Q: The target is a DUF5133 domain-containing protein from Streptomyces.

Target sequence: MLHPAEKTLRLLLARYADARAQHETAPTPATREAVEDLAYTLCVTTDTRSLTEALSAADRMLERHVTQRKHGTRRGRAHGATAAV

Starting antibody Fv, numbered sequentially along each chain: VH: EVQLLESGGGLVQPGGSLRLSCAASGFTFSKYTMSWVRQAPGKGLEWVSSIGYNGGSTYYADSVKGRFTISRDNSKNTLYLQMNSLRAEDTAVYYCARVYIDLLYNTHYMDVWGQGTTVTVSS VL: QAVLTQPASLSASPGASASLTCTLRSGISVGRYYIYWYQQKPGSPPQYLLRYKSDSDKQQGSGVPSRFSGSKDASANAGILLISGLQSEDEADYYCMIRRGADAVFGGGTKLTVL

In silico complex, binder last:
Amino acid sequence: MLHPAEKTLRLLLARYADARAQHETAPTPATREAVEDLAYTLCVTTDTRSLTEALSAADRMLERHVTQRKHGTRRGRAHGATAAV
Amino acid sequence: EVQLLESGGGLVQPGGSLRLSCAASGFTFSKYTMSWVRQAPGKGLEWVSSIGYNGGSTYYADSVKGRFTISRDNSKNTLYLQMNSLRAEDTAVYYCARVYIDLLYNTHYMDVWGQGTTVTVSS
Amino acid sequence: QAVLTQPASLSASPGASASLTCTLRSGISVGRYYIYWYQQKPGSPPQYLLRYKSDSDKQQGSGVPSRFSGSKDASANAGILLISGLQSEDEADYYCMIRRGADAVFGGGTKLTVL
């Protein structure tokens, strides 16, 4: 079972929140596209069918990373093309 | 060596169905997003469909949405494309492609391609 | 208007350079995107060449000769594939691609002839 690195997942969630806030404040075609691109990346990262499911899955993945840090070291894996898996 | 080998192409009448397969080897199939890309005779490349590494997410081009279904069997290292309600404009070589995704840079591209399988939809 | 526009053909001499353009539709800024490039020789599947977003954010495909490089012309809203020191084996079709959400959007392709 492979999960994205905690740092990567937190960065993606922060980018999504920022893009969403910018779009809600001043909607343009460019801000909509930024939100849609990050939503897609979250869905791919979590292998889910919707943003709602992706956010829920991301929360569970973050909980696993926190738990693993508290109980000791798990093998980390360098993330490249296949980081989503 | 990383290899992708498509099969299941053929001649079919409009309204018919075909199921394409893509056998993967030389890499851990269950780690990768996979895509189908097609090329009509004498034409350019057109993305058709993609599927996430464990089949949880699926995506389709508007031109095939509702008619085609992408799936995978990770225990058999195989990608599938079920094509229903086929039309003449679906005539193409269909390529299986492995997708390289780097989440840190948000990059997404087809880094390995199969040889293709030919689908001809004709009366 | 097509999302990505490529000239249908281009010719250049052996040893010269070829500059293949990929122009994005008005309203889609080239600065926001990685431009991905693929080579396809007759009878063969496409092969990934490289991607380019900026000089500090680019990547050469495995085994792709360094004479292939990417850049952008912001004033033309275009990605560019530069092939220097042209060889006869560079004769092929070249496709650009961008990702818009789930969509992998390809240009129409440029046939490069090496005379």

A: All structures and outcomes here are model predictions, untested by experiment.

Q: What does heavy-chain D102→N/H108→M do?

A: D102 has no stable contact with the target, while H108 rests against target Y40. The mutant ranks lower than the start, which remains the working design. N102 stays unengaged, M108 still meets Y40, and light-chain R99 gains hydrogen bonds to target D37 and T41. These contacts do not explain the decline.

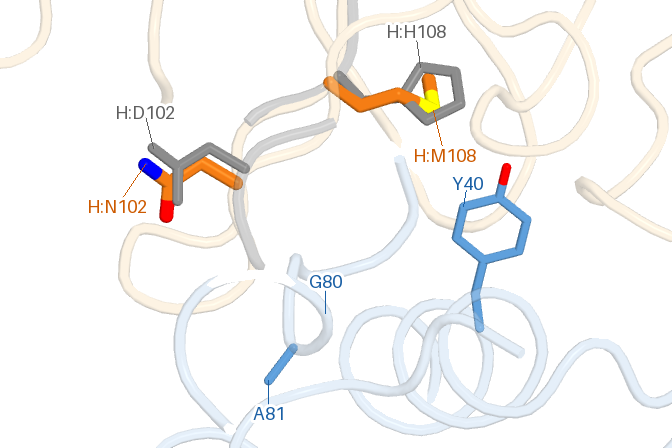
Heavy-chain D102→N/H108→M near target Y40, with old side chains in gray, new ones in orange and target residues in blue. Each close-up shows one of several predicted models, with close polar atoms joined by dashes; the text goes by what most predictions agree on, which may be fewer bonds.

Q: What about heavy-chain Y100→R/light-chain R32→L?

A: Y100 makes no lasting contact, and R32 only grazes target A30 and A34. The pair is predicted to be tolerated, ranking about level, and is not kept. Heavy-chain R100 finds no partner, while L32 settles against A30, a small nonpolar contact that apparently adds little.

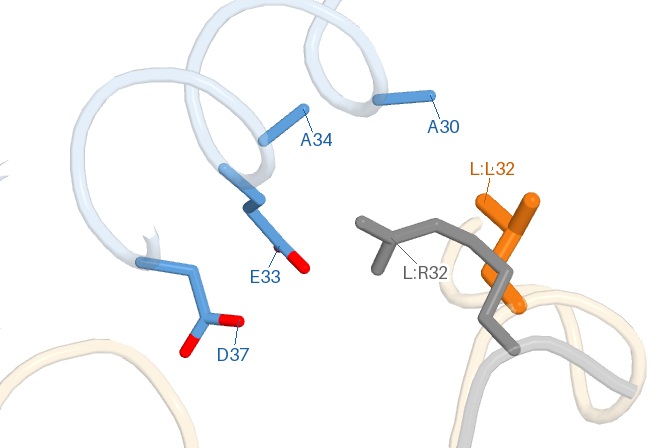
Light-chain R32→L beside target A30, E33, A34 and D37.

Q: How does heavy-chain G55→K/light-chain R100→A fare?

A: G55 lightly brushes target D47 and R49, and R100 forms a salt bridge with target E33. This mutant is far less likely to bind, by the model. It cannot be placed reliably on the target, so there are no new contacts to interpret. Losing a charge pair or a flexible loop glycine could each contribute.

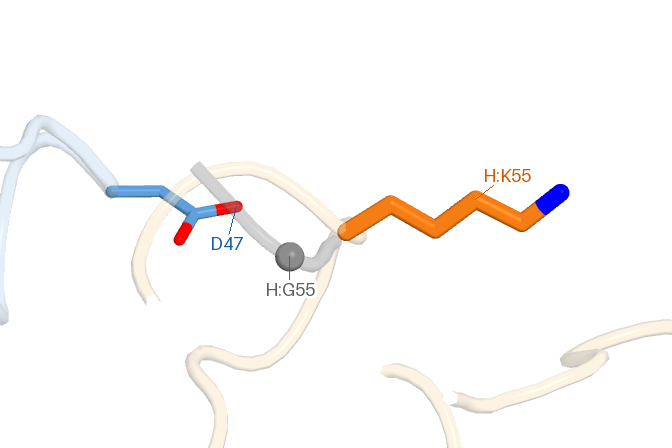
Heavy-chain G55→K with target D47.

Q: And heavy-chain Y53→F/light-chain R100→S/A102→L?

A: Y53 lies against target D47, R100 pairs with target E33, and A102 touches target Y40. The combination is predicted to be damaging. F53 contacts target T46 and D47, and L102 still meets Y40, but S100 has no steady partner. Heavy-chain G56 also loses its backbone hydrogen bond to target R49. The lost polar contacts may matter, though no single mutation can be blamed.

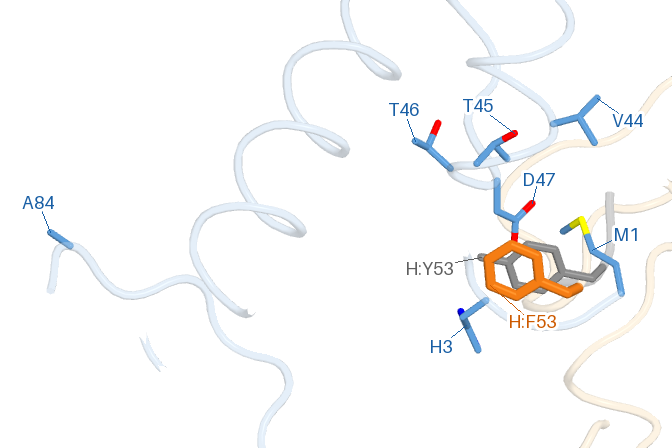
Heavy-chain Y53→F near target V44, T45, T46 and D47.

Q: What happens with heavy-chain K31→S/light-chain G101→L?

A: K31 contacts target L2, and the G101 backbone hydrogen-bonds to target D37. The ranking is essentially unchanged, so the working design stays. S31 touches target M1, L101 leans on target Y40, and heavy-chain Y53 bonds to the backbone of target L2 and T45. Light-chain R100 loses its salt bridge to target E33, suggesting that other contacts can compensate for that bridge.

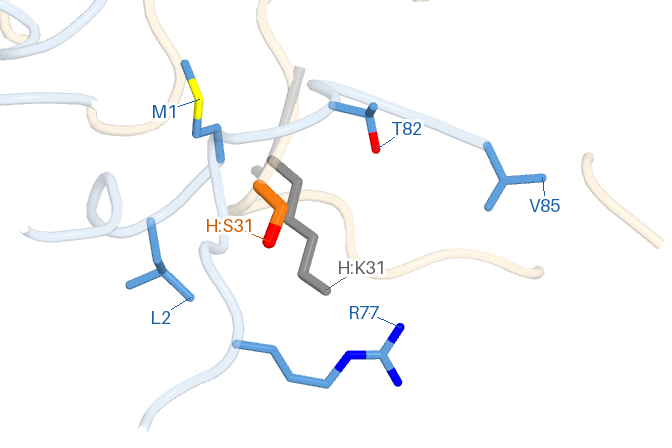
Heavy-chain K31→S beside target M1 and L2.

Q: What comes of heavy-chain Y100→I/light-chain A102→V?

A: Y100 has no regular partner, and A102 sits against target Y40. The mutant is inferior by the score. I100 remains unengaged and V102 keeps the Y40 contact, leaving the cause unclear. Both larger replacements for light-chain A102 occur in lower-ranked mutants, hinting at limited room, but each comes with other mutations.

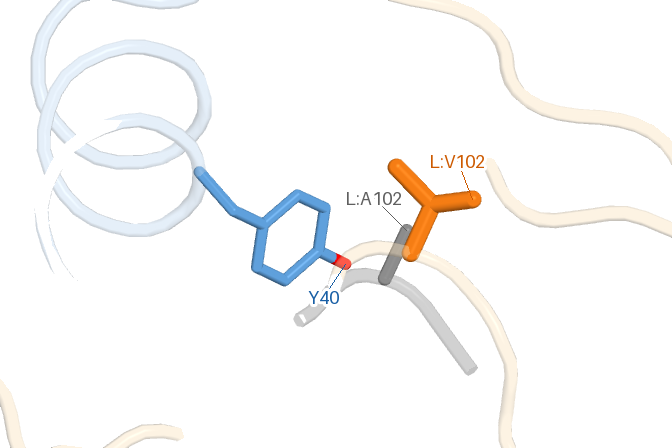
Light-chain A102→V beside target Y40.

Q: How about heavy-chain Y53→L/light-chain G101→A?

A: Y53 rests on target D47, while G101 bonds through its backbone to target D37. The pair is predicted to be advantageous and becomes the working design. L53 makes a backbone hydrogen bond to D47, although heavy-chain S57 loses its side-chain bond there. A101 keeps the D37 bond and adds contact with target E36. A smaller residue at 53 may let the loop settle, and alanine's methyl adds packing, but their contributions cannot be separated.

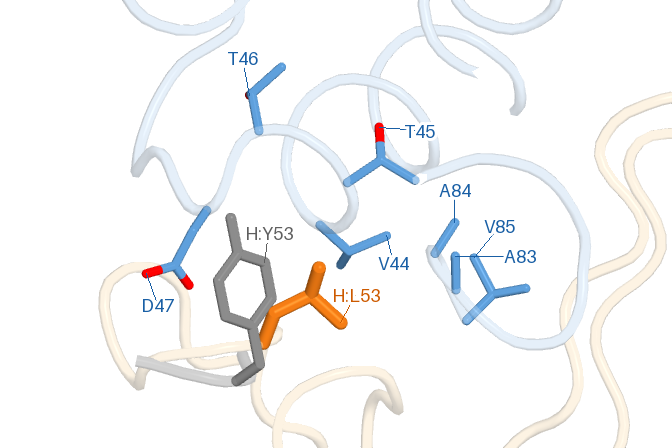
Heavy-chain Y53→L near target V44, T45, T46 and D47.

Q: What does heavy-chain L53→H/I101→V/N106→L do?

A: The L53 backbone bonds to target D47, and I101 skims target T41, V44 and A81. N106 touches target L38 and hydrogen-bonds to T41. The mutant ranks below the working design. H53 contacts target L2 and D47, V101 has no stable contact, and L106 meets L38 and T41 without the hydrogen bond. Heavy-chain S57 regains its D47 bond, but heavy-chain H108 loses one to T41. Depriving that threonine's hydroxyl of polar partners is a plausible cost.

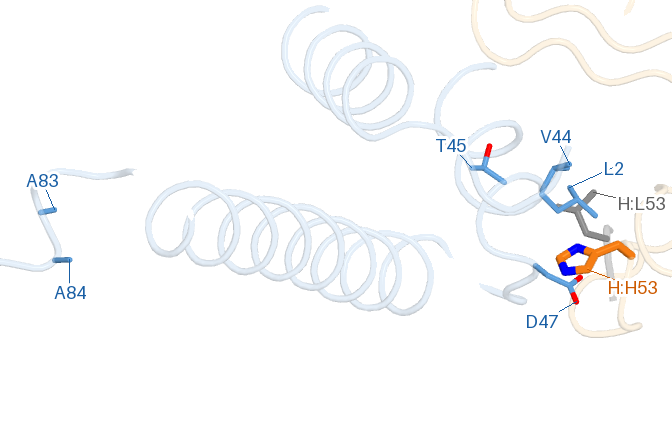
Heavy-chain L53→H among target L2, V44, T45 and D47.

Q: And heavy-chain L53→V/light-chain A101→W?

A: Their backbones bond to target D47 and D37, respectively, and A101 also touches target E36. The pair is predicted to diminish binding sharply. Those contacts all survive, V53 adds packing against D47, and both W101 and light-chain R99 reach target Y40. Nothing there explains the drop, though bulky tryptophan or valine's branching near the backbone might strain the loops.

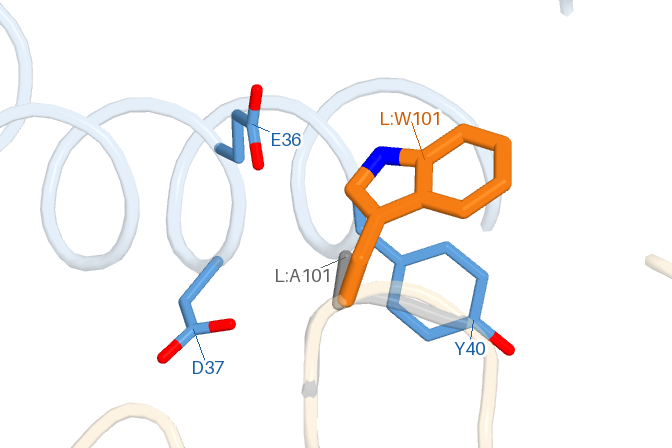
Light-chain A101→W beside target E36, D37 and Y40.

Q: What follows from heavy-chain S57→K/light-chain Y33→F?

A: The S57 backbone bonds to target D47, and Y33 hydrogen-bonds to target E33. This mutant is less likely to bind, by the model. K57 now lies along target R49 and bonds to its backbone, while F33, lacking the hydroxyl, hardly reaches E33. Giving up hydrogen bonds at both acidic residues probably outweighs the new contact.

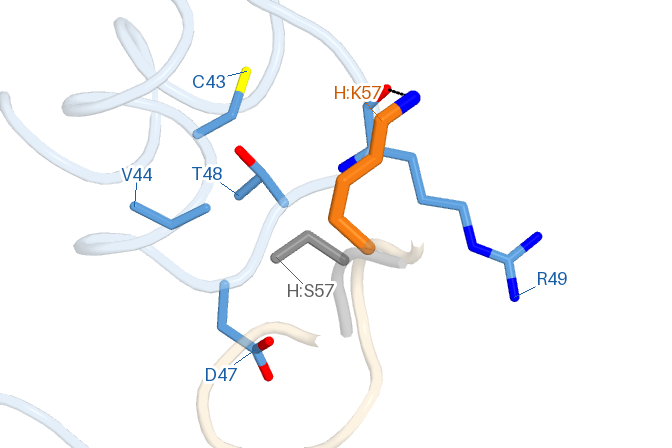
Heavy-chain S57→K near target D47, T48 and R49.

Q: How does heavy-chain N54→G/L104→A fare?

A: Both residues hydrogen-bond through their backbones, N54 to target D47 and L104 to target R15. The pair is predicted to boost binding and joins the working design. Both bonds persist with the side chains trimmed. Heavy-chain L53 trades its D47 bond for a backbone-to-backbone bond with target V44 and packing against target T45. Glycine may free the loop to fit this helix end, although A104 could also contribute.

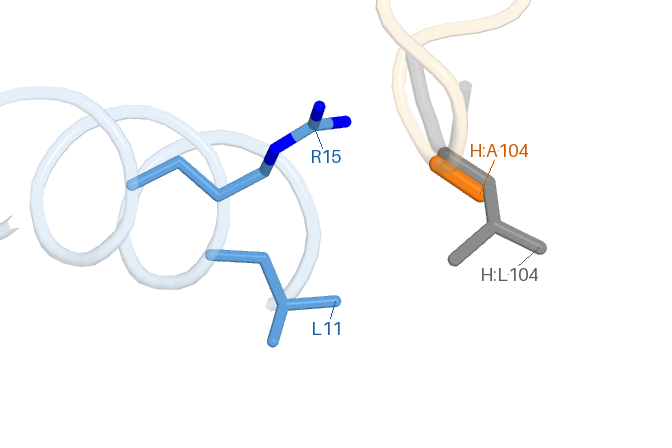
Heavy-chain L104→A beside target L11 and R15.

Q: What about heavy-chain G55→K/light-chain R100→S/A101→R?

A: G55 now makes a backbone bond to target D47. R100 pairs with target E33, and A101 touches target E36 and bonds to target D37. The mutant ranks lower. K55 and S100 make only glancing contacts. R101 keeps alanine's contacts, reaches target Y40 and forms a salt bridge with E36. Light-chain R99 also pairs with D37, and heavy-chain G56 bonds to target R49. These gains apparently fail to offset the losses at D47 and E33.

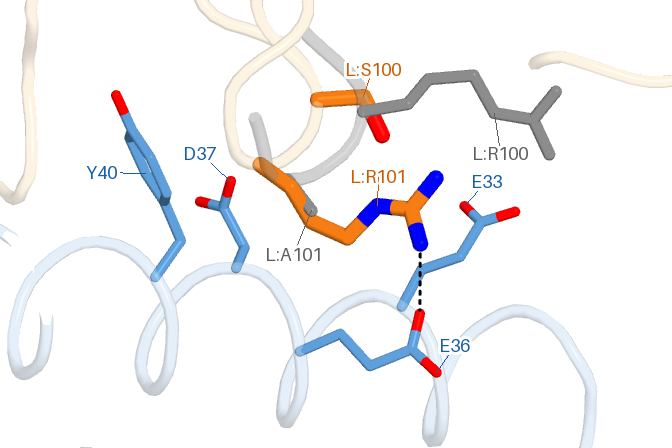
Light-chain R100→S/A101→R with target E33, E36, D37 and Y40.

Q: What happens with heavy-chain G56→S/L103→A/Y105→N?

A: The G56 backbone bonds to target D47. L103 lies against target T8 and L12 and bonds through its backbone to target R15, which Y105 only brushes. The mutant is superior by the score and becomes the working design.

S56 keeps its backbone bond, adds another to target R49, and engages D47 with its hydroxyl. A103 loses the R15 bond but touches target T8, L11 and L12, while N105 stays peripheral. Heavy-chain S57 gains packing against D47 and a bond to the target T48 backbone, and heavy-chain L53 replaces heavy-chain K31 against target L2. A richer hydrogen-bond network and alanine's close fit against the helix may both help.

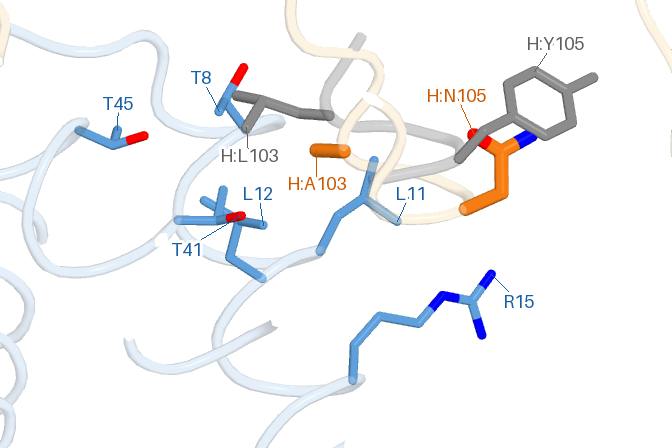
Heavy-chain L103→A/Y105→N near target T8, L11, L12 and R15.

Q: And heavy-chain L53→Y/Y59→L?

A: L53 contacts target L2 and T45 and bonds to the target V44 backbone, while Y59 covers target Y40 and V44. The pair is predicted to be severely damaging. Y53 instead bonds to the T45 backbone and leans on target D47, and L59 keeps only Y40. Despite some gains nearby, heavy-chain S56 loses its side-chain bond to D47, and heavy-chain A103 leaves target T8 and L11. Losses this widespread suggest that the antibody sits differently.

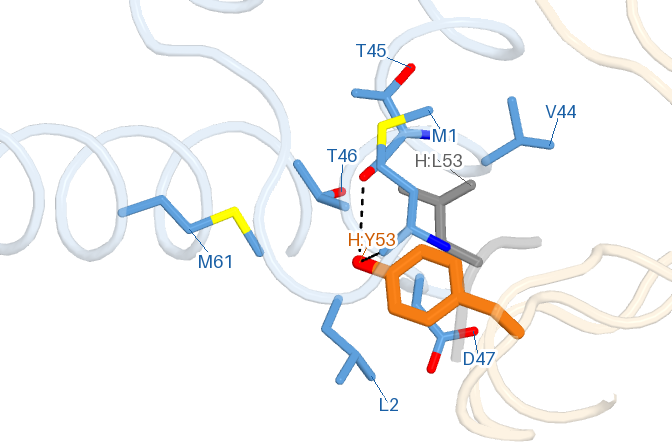
Heavy-chain L53→Y among target L2, V44, T45 and D47.

Q: What does heavy-chain L53→Y/G54→L/light-chain A101→G do?

A: L53 engages target L2, V44 and T45, and the backbones of G54 and A101 bond to target D47 and D37, respectively. The mutant ranks far lower. L54 and G101 keep those bonds, and Y53 and L54 both press against D47. Light-chain R99 gains contact with target Y40, but heavy-chain A103 loses target T8 and L11, and heavy-chain N106 loses its bond to the D37 backbone. Added bulk near D47 may displace the neighboring loop.

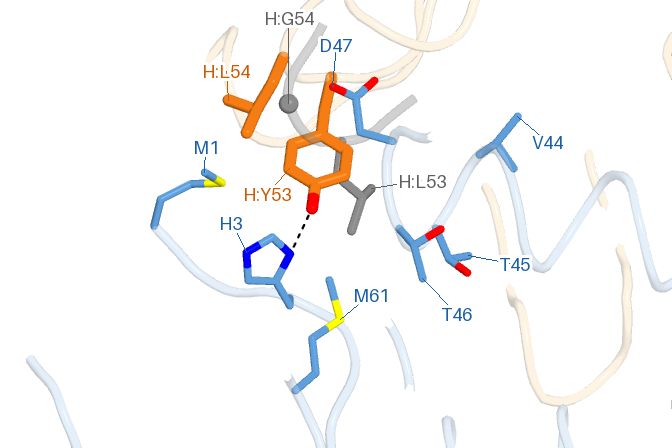
Heavy-chain L53→Y/G54→L near target V44, T45, T46 and D47.

Q: What about heavy-chain L53→Y/light-chain A101→G?

A: Again, L53 starts against target L2, V44 and T45, and A101 bonds to target D37. This pair is predicted to diminish binding. Y53 contacts target T45, T46 and D47 without the V44 bond, while G101 retains its D37 bond. Heavy-chain K31 returns to L2, but heavy-chain A103 loses target L11 and heavy-chain N106 loses its D37 bond. Tyrosine probably fits here less well than leucine. The previous mutant differs only by heavy-chain G54→L and falls further, implicating that mutation in the extra damage.

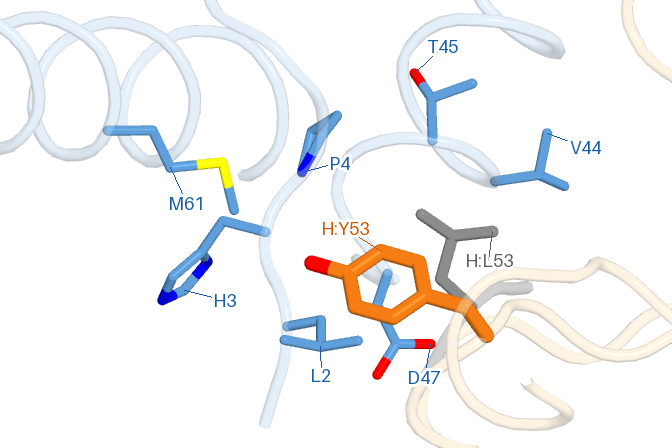
Heavy-chain L53→Y beside target L2, P4, V44, T45 and D47.

Q: Which design ranks highest overall?

A: It is the working design carrying heavy-chain Y53→L/N54→G/G56→S/L103→A/L104→A/Y105→N and light-chain G101→A. It ranks far above the start, and its interface is predicted with confidence.

Final sequence: VH: EVQLLESGGGLVQPGGSLRLSCAASGFTFSKYTMSWVRQAPGKGLEWVSSIGLGGSSTYYADSVKGRFTISRDNSKNTLYLQMNSLRAEDTAVYYCARVYIDAANNTHYMDVWGQGTTVTVSS VL: QAVLTQPASLSASPGASASLTCTLRSGISVGRYYIYWYQQKPGSPPQYLLRYKSDSDKQQGSGVPSRFSGSKDASANAGILLISGLQSEDEADYYCMIRRAADAVFGGGTKLTVL

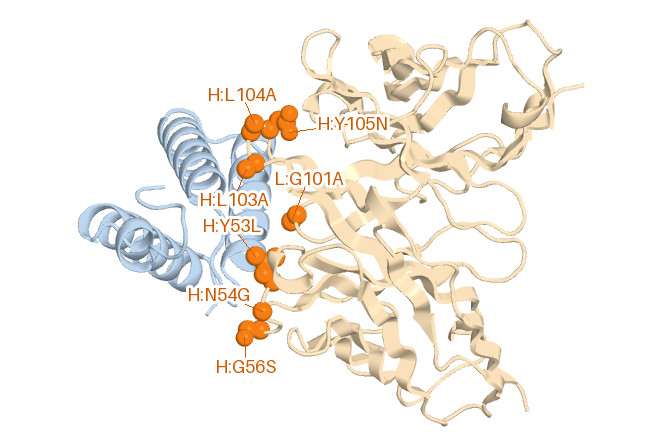
The final complex, with the target in pale blue, the antibody in pale orange and side chains that differ from the start as orange spheres.

Q: What does this target want from a binder?

A: Around target V44 to R49, the predictions favor a compact loop that offers many hydrogen bonds to D47. That means leucine at heavy-chain 53, glycines at 54 and 55, and serines at 56 and 57. Against target T8, L11, L12 and R15, they favor alanines at heavy-chain 103 and 104, the first for packing and the second bonding through its backbone.

Along the target helix from E33 to V44, they favor aromatic heavy-chain Y59 over Y40 and V44, and polar heavy-chain N106 and H108 beside T41. Light-chain R32, Y33 and R100 supply positive charge and a hydroxyl to target E33, while small light-chain A101 and A102 meet target D37 and Y40.

Because the mutations come in groups, most single-position preferences are inferences. With that caution, the predictions disfavor bulky residues at heavy-chain 54 and 55, rings at heavy-chain 53, tryptophan at light-chain 101, and removing the polar partners of target E33, T41 and D47.